# Nanobody mutations against the LeuA allosteric domain

The target is the allosteric (dimerisation) domain-containing protein of 2-isopropylmalate synthase LeuA, from a Gemmatimonadaceae bacterium.

Target sequence: MTVRAGSETYTGEASGVETSRARGELAATAAVRALAPLLADGVSLGFESCTSVNAADRDFAFVVVSGRSGRETTVLSGSCEVRDSLETAAVLAVLDATERWMERGGAR

Starting nanobody, numbered sequentially: EVQLVESGGGLVQTGDSLRLSCAASGSNFDESIFAWFRQAPGKQRELVARVTRRGFTGYADFAKVRFTISRDTAKQTVYLQMSSLRPEDTAVYYCAVLDLTSVYWGQGTQVTVSS

The predicted pose of the binder on its target:
Amino acid sequence: MTVRAGSETYTGEASGVETSRARGELAATAAVRALAPLLADGVSLGFESCTSVNAADRDFAFVVVSGRSGRETTVLSGSCEVRDSLETAAVLAVLDATERWMERGGAR
Amino acid sequence: EVQLVESGGGLVQTGDSLRLSCAASGSNFDESIFAWFRQAPGKQRELVARVTRRGFTGYADFAKVRFTISRDTAKQTVYLQMSSLRPEDTAVYYCAVLDLTSVYWGQGTQVTVSS
């Protein structure tokens, strides 16, 4: 029986394994959506990518998001060292990518 | 459990100043974004101001000149300083926190500005 509850799906061993990348992407997407009510009118964010990067023997979440204000689109990127989980680092990387852009109201 | 408690609301006259406080507990204060929203009778709730974990601020157009948001990590408290209050500012003011991907709300504090 295949049941979808709480956004979980169980179909088999191979299909039930969630990759580290997929978990990071889901967390970053959730962060972008949670930021929406905090944005100025006419401003939006879109998730683009999340990946893991090893640098200086440390793992980082690296995210790319797009900021839209009117007809203008800005590419934003951010990072956060993975300490507790990739999911948490991905969320914090989204905040890192967007905080300065949010201060200016996201408008040109 | 994340809890937000607003205080500092009340009845004031046009032109007065008022400072709202939002005491936060149970959240990762240092890694959270805080905001003030308000809701006037018969209107939709609207963003007033936000402050990011690194202290970057943003304001709605009506608030840019007259209101200031700030945070105090030592007291785990977020403030909204309101100046030159107008009857149009009458609303219930809510504190909100974005803790990772979850948004939590306080119960609100009433601000009433008489002419």

Every structure and binding outcome here is computed rather than measured.

## CDR2 and CDR3 against the helices

Q: True or false: R to K at position 53, in CDR2, is predicted to outperform the starting binder.

A: False, it would underperform badly. Binder R53 forms a salt bridge with target E99, hydrogen-bonds to the L92 backbone and lies against L95. The mutant has no reliable pose. Lysine keeps the charge, so arginine's reach and broad hydrogen-bonding head probably matter.

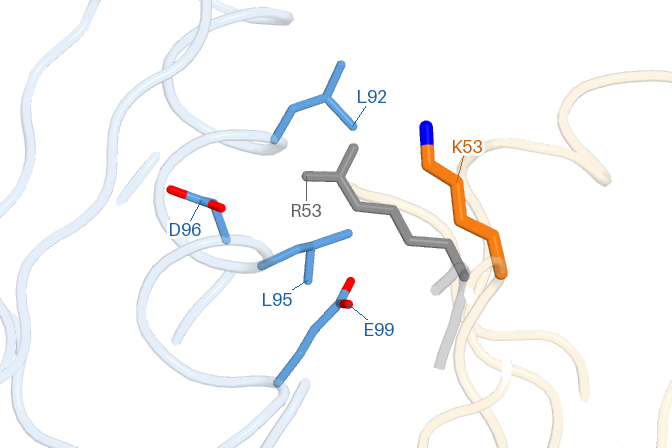
R to K at position 53 near target L92, L95 and E99, with the old side chain gray, the new orange and target residues blue. In every panel, a dashed line is a polar contact in that particular model; only those that persist from model to model count as bonds in the text.

Q: How does T to G at position 101, in CDR3, compare with the incumbent (the best design so far) in predicted affinity?

A: It falls far short. Threonine rests against target A30 and A31, whereas the mutant cannot be placed confidently. Glycine probably leaves that shallow patch uncovered and loosens the loop.

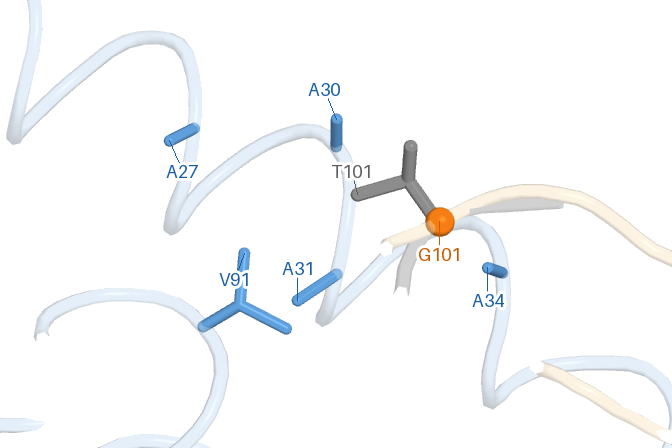
T to G at position 101, beside target A30 and A31.

Q: Does F to Y at position 56, in CDR2, strengthen or weaken the modelled complex?

A: It strengthens it and becomes the incumbent. Both rings lie against target E99, R100 and E103. Unchanged contacts leave the gain unexplained, though a hydroxyl may suit these charged surroundings.

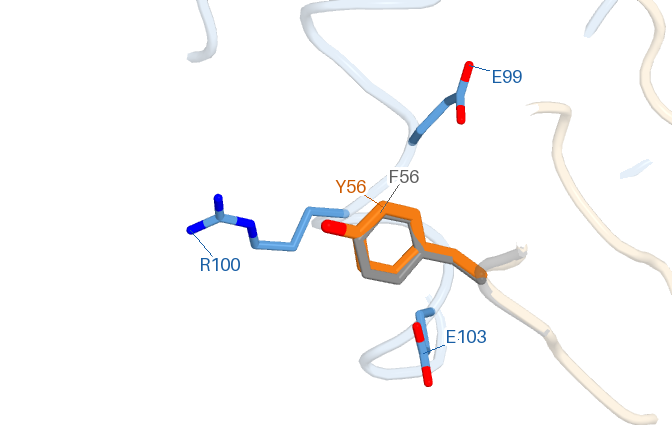
F to Y at position 56, beside target E99, R100 and E103.

Q: Do R to P at position 53, T to Y at position 57 and T to S at position 101 improve predicted binding, or are they a liability?

A: They are a serious liability, leaving no dependable pose. Proline cannot reproduce binder R53's polar bonds, and serine offers less surface to target A30, A31 and V91. Binder T57 only grazes target E103 beforehand. The blame cannot be divided.

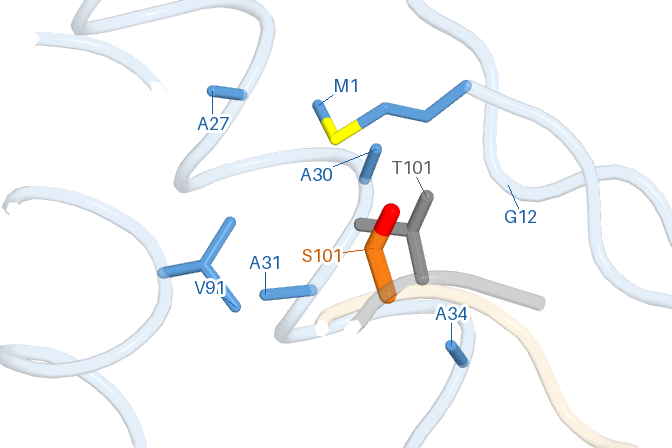
T to S at position 101, near target A30, A31 and V91.

Q: Could V to M at position 103, in CDR3, cost the binder some of its predicted grip?

A: No, the grip tightens greatly, making this the incumbent. Valine just brushes target A34, while the longer methionine reaches P37 and L38. Binder L100 also gains contact with target L92. Fuller cover of nonpolar surface plausibly explains the gain.

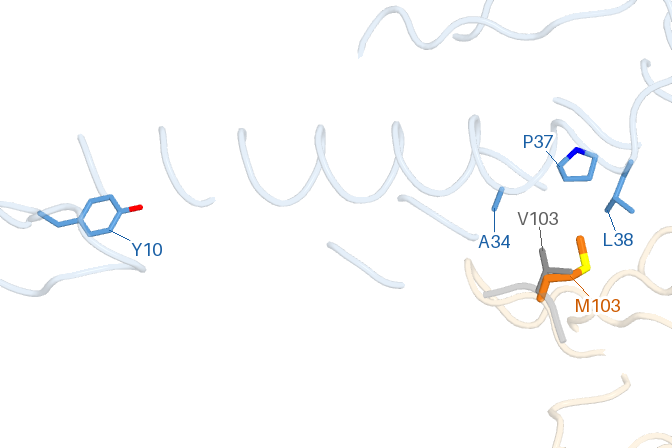
V to M at position 103, near target A34, P37 and L38.

Q: True or false: combining R to G at position 50, R to E at position 53 and R to W at position 54 would improve predicted binding.

A: False, the mutant would underperform severely, and its pose is uncertain. In the incumbent's CDR2, R50 hydrogen-bonds to the backbone of target L38 and M102, R53 pairs with target E99, and R54 with D96. Removing these arginines and adding a negative charge probably suits the acidic helix poorly, though no mutation is isolated.

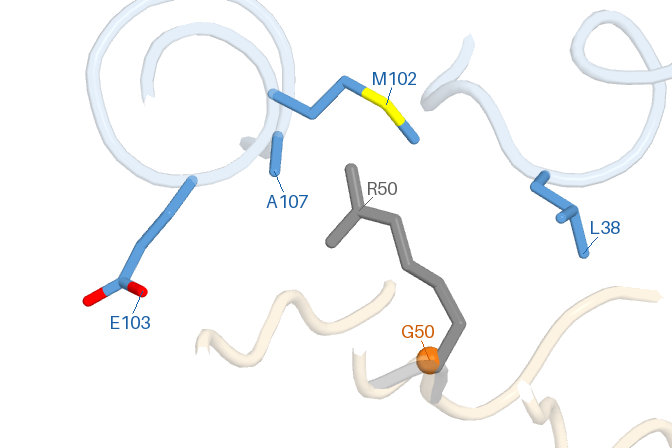
R to G at position 50, near target L38 and M102.

## The CDR1 edge and neighbouring loops

Q: How does E to N at position 31, in CDR1, compare with the incumbent in predicted affinity?

A: It matches closely, and the incumbent stays. Glutamate skims target L92 and L95, while asparagine settles against L92. Neither this closer contact nor the lost charge seems to matter much.

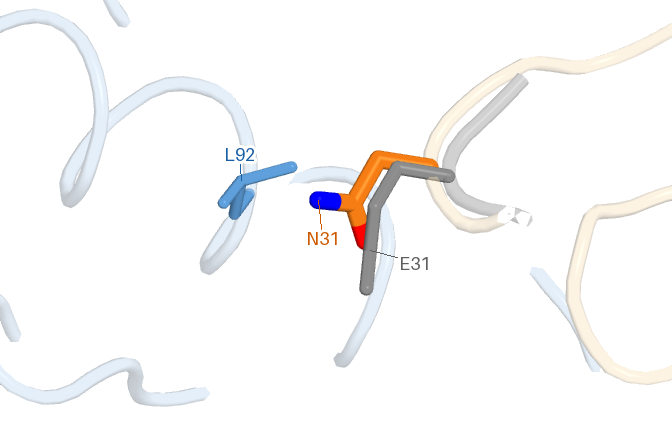
E to N at position 31, beside target L92.

Q: Do E to L at position 31, L to G at position 100 and M to L at position 103 strengthen or weaken the modelled complex?

A: They weaken it greatly, and the pose shifts. Binder L31 only grazes target L92. Glycine gives up leucine's contact with target L92 and hardly reaches V91, while binder L103 loses methionine's hold on P37 and L38. The CDR3 losses are plausible causes, but cannot be separated.

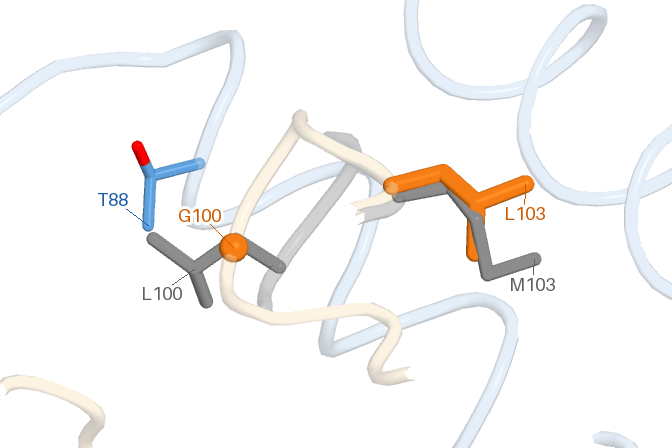
M to L at position 103 and L to G at position 100, with target T88.

Q: Does S to R at position 102, in CDR3, improve predicted binding, or is it a liability?

A: Neither; it is about neutral, so the incumbent stands. Serine and arginine both lack lasting target contact, which probably explains the tolerance.

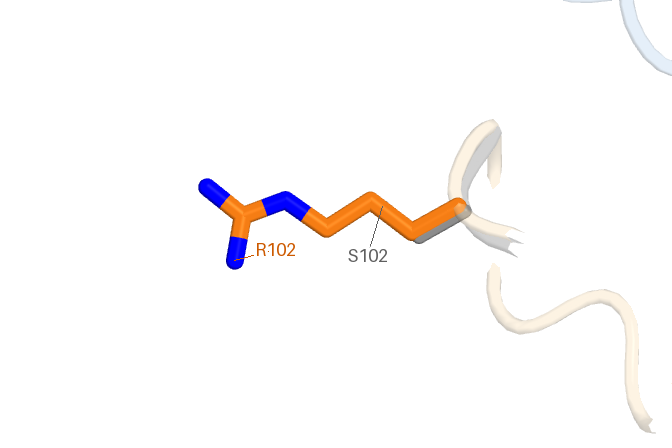
S to R at position 102, with no target residue close enough to draw.

Q: Could Y to T at position 56 cost the binder some of its predicted grip?

A: Yes, the grip loosens. Threonine hydrogen-bonds to target E99 and still meets E103, but loses the ring's packing against E99 and R100. Binder R53 also loses its hydrogen bond to target L92, and R54 its bonds to D96 and E99. The ring may steady the whole CDR2 loop.

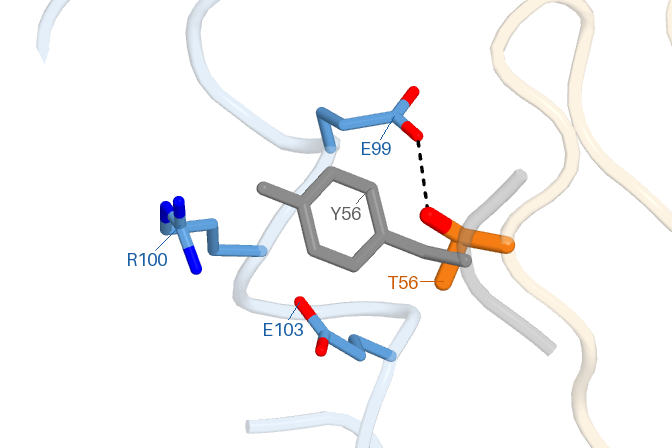
Y to T at position 56, beside target E99, R100 and E103.

Q: True or false: L to I at position 98, in CDR3, is predicted to outperform the incumbent.

A: False, it would underperform by far. Isoleucine still meets target A34, L35 and L38, but the pose shifts, separating binder L100 from target L92 and binder M103 from L38. Branching closer to the backbone probably fits this spot poorly.

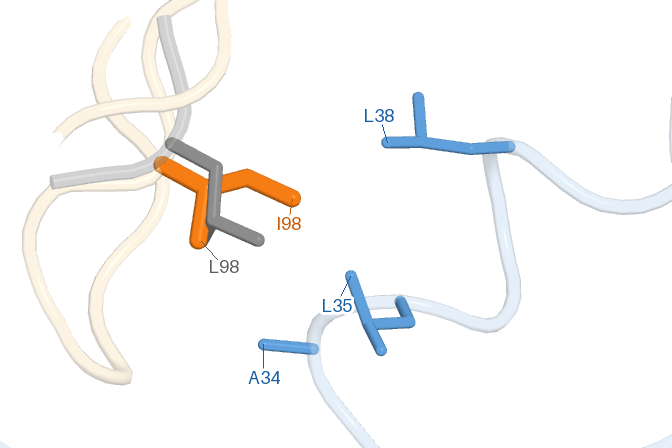
L to I at position 98, beside target A34, L35 and L38.

Q: How does E to Q at position 31 compare with the incumbent in predicted affinity?

A: The two are about level, and the incumbent remains. Glutamine leans on target L92, which glutamate only brushes. As with asparagine, this edge position appears tolerant.

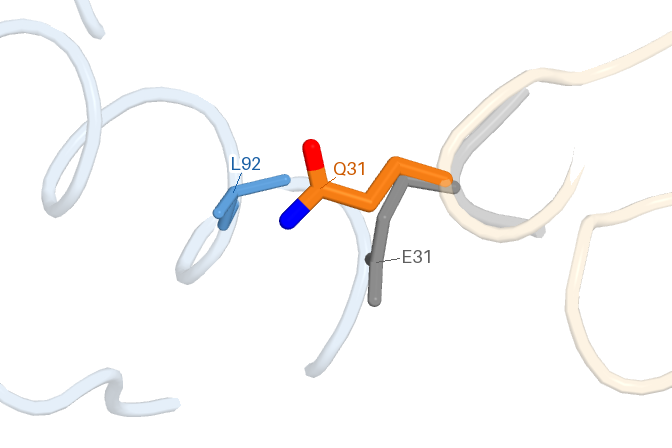
E to Q at position 31, beside target L92.

## The nonpolar patch and its polar border

Q: Do Y to G at position 56, Y to W at position 59 and T to I at position 101 strengthen or weaken the modelled complex?

A: They weaken it. Glycine keeps only a trace of the ring's contacts, at target E103, and tryptophan loses a faint touch on R108. Isoleucine preserves threonine's contacts with target A30, A31 and V91. Binder T52 and R53 lose their hydrogen bonds to target E99 and L92, respectively. This resembles the earlier ring removal, although the cause is not isolated.

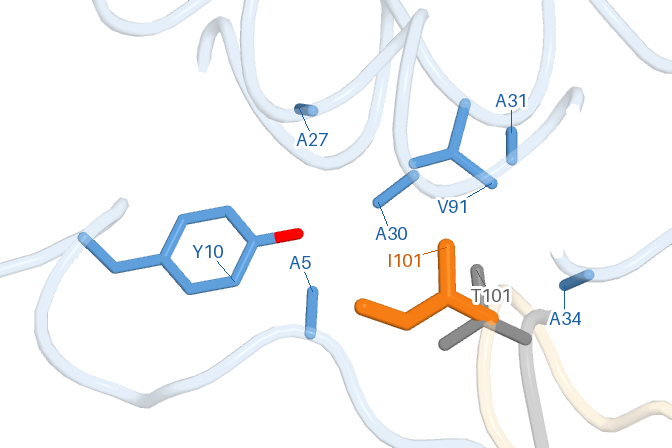
T to I at position 101, near target A30, A31 and V91.

Q: Does L to P at position 98 improve predicted binding, or is it a liability?

A: It is a major liability, with no trustworthy pose. Proline probably cannot fill leucine's place against target A34, L35 and L38, and it constrains the binder's backbone.

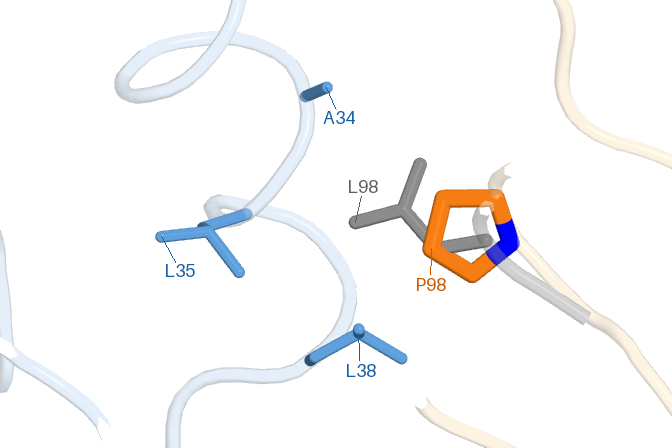
L to P at position 98, beside target A34, L35 and L38.

Q: Could I to W at position 33, R to M at position 50 and R to H at position 54 cost the binder some of its predicted grip?

A: Yes, the grip loosens sharply, and the pose is unresolved. Tryptophan may crowd target L38, which CDR1's I33 normally touches. Methionine cannot supply R50's hydrogen bonds, and histidine is a poorer salt-bridge partner for target D96. Any of these could contribute.

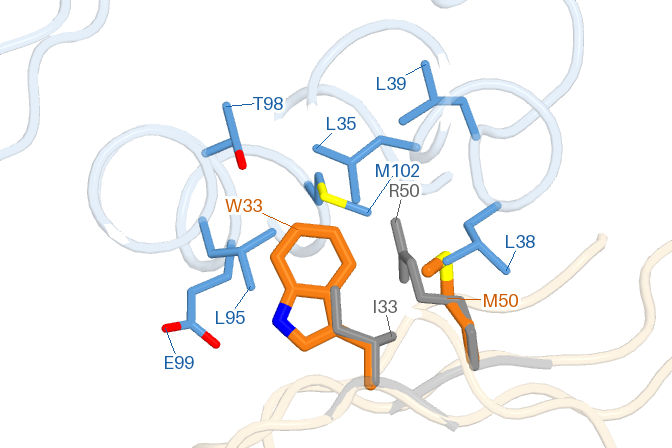
R to M at position 50 and I to W at position 33, near target L38 and M102.

Q: True or false: L to I at position 100, in CDR3, is predicted to outperform the incumbent.

A: False, it would underperform. Leucine spans target V91 and L92, but isoleucine retains only V91. Shape appears to matter as well as hydrophobicity.

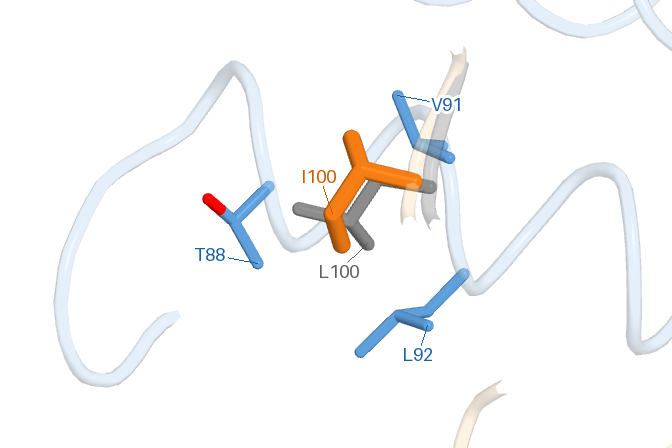
L to I at position 100, near target T88, V91 and L92.

Q: How does combining E to N at position 31, S to R at position 102 and M to Y at position 103 compare with the incumbent in predicted affinity?

A: It outperforms the incumbent and replaces it. Tyrosine keeps contact with target P37 and trades L38 for A34, hydrogen-bonding to that residue's backbone. Binder N31 meets target L92, and R102 stays clear. Binder L100 gains target T88, while R53 loses L95 and L98 loses L35. The mutations at 31 and 102 were each neutral alone, which points to tyrosine, though it is never tested separately.

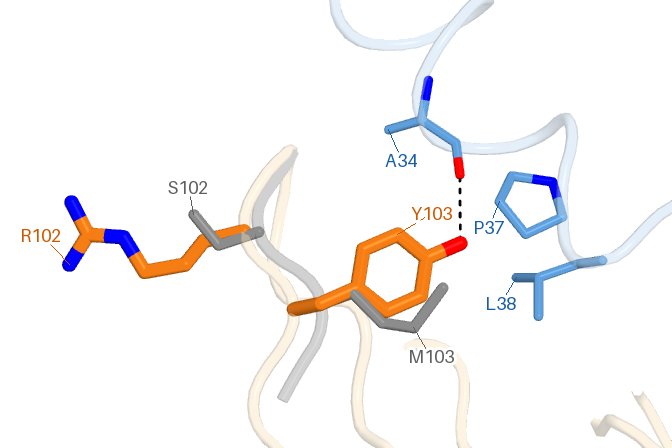
M to Y at position 103 and S to R at position 102, with target A34, P37 and L38.

Q: Does L to R at position 100 strengthen or weaken the modelled complex?

A: It weakens it greatly. Leucine nestles against target T88, V91 and L92, whereas arginine makes no lasting contact and the binder adopts a different pose. A charged side chain seems ill suited to this largely nonpolar patch.

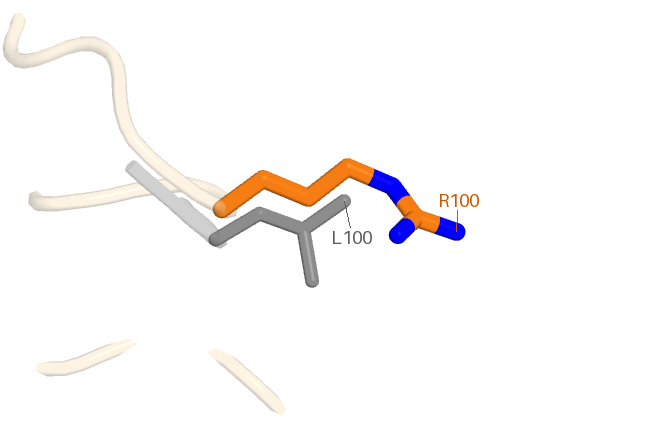
L to R at position 100, with no target residue close enough to draw.

Q: Does R to M at position 50 improve predicted binding, or is it a liability?

A: It is a severe liability, and no pose emerges with confidence. Arginine both lies against target L38 and M102 and hydrogen-bonds to their backbone. Methionine offers a long side chain without those bonds, suggesting that the polar head is what counts.

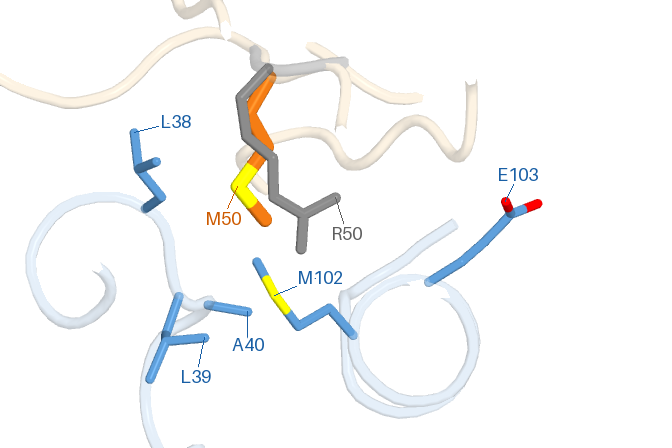
R to M at position 50, near target L38 and M102.

## What the target asks of a binder

The best design carries N31, Y56, R102 and Y103. It is predicted to bind far better than the start, with a confidently modelled interface.

Final sequence: EVQLVESGGGLVQTGDSLRLSCAASGSNFDNSIFAWFRQAPGKQRELVARVTRRGYTGYADFAKVRFTISRDTAKQTVYLQMSSLRPEDTAVYYCAVLDLTRYYWGQGTQVTVSS

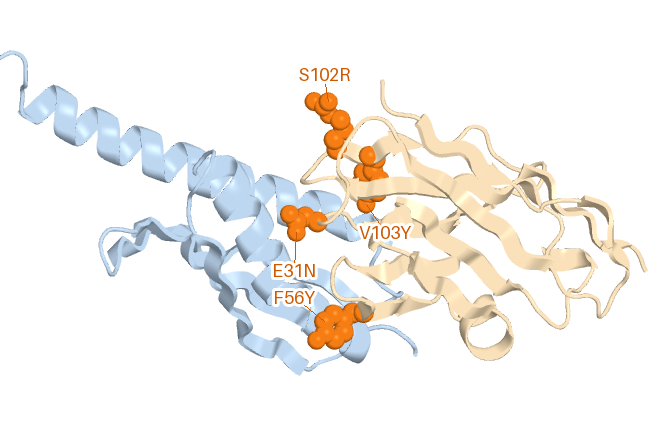
The final complex, with the target pale blue, the binder pale orange and side chains that differ from the start as orange spheres.

Against the nonpolar helix surfaces, the predictions favor closely fitted CDR3 side chains: leucine at 98 for target A34 and L38, leucine at 100 for T88, V91 and L92, and threonine at 101 for A30, A31 and V91. Position 103 suits a longer side chain that reaches target P37, either methionine or, in the best design, tyrosine. Binder I33, F37 and L47 complete the cover of target L38.

In CDR2, they favor arginine at 50 for the target's backbone, arginine at 53 for E99, and an aromatic ring at 56, preferably tyrosine. Binder R54 pairs with target D96 and E99, though it is never mutated alone. Binder positions 31 and 102 allow some freedom.

The predictions argue against replacing R50 or R53, shrinking 56 or 101, and putting proline at 98 or arginine at 100. Even conservative swaps, such as lysine at 53 or isoleucine at 98 or 100, are expected to cost affinity.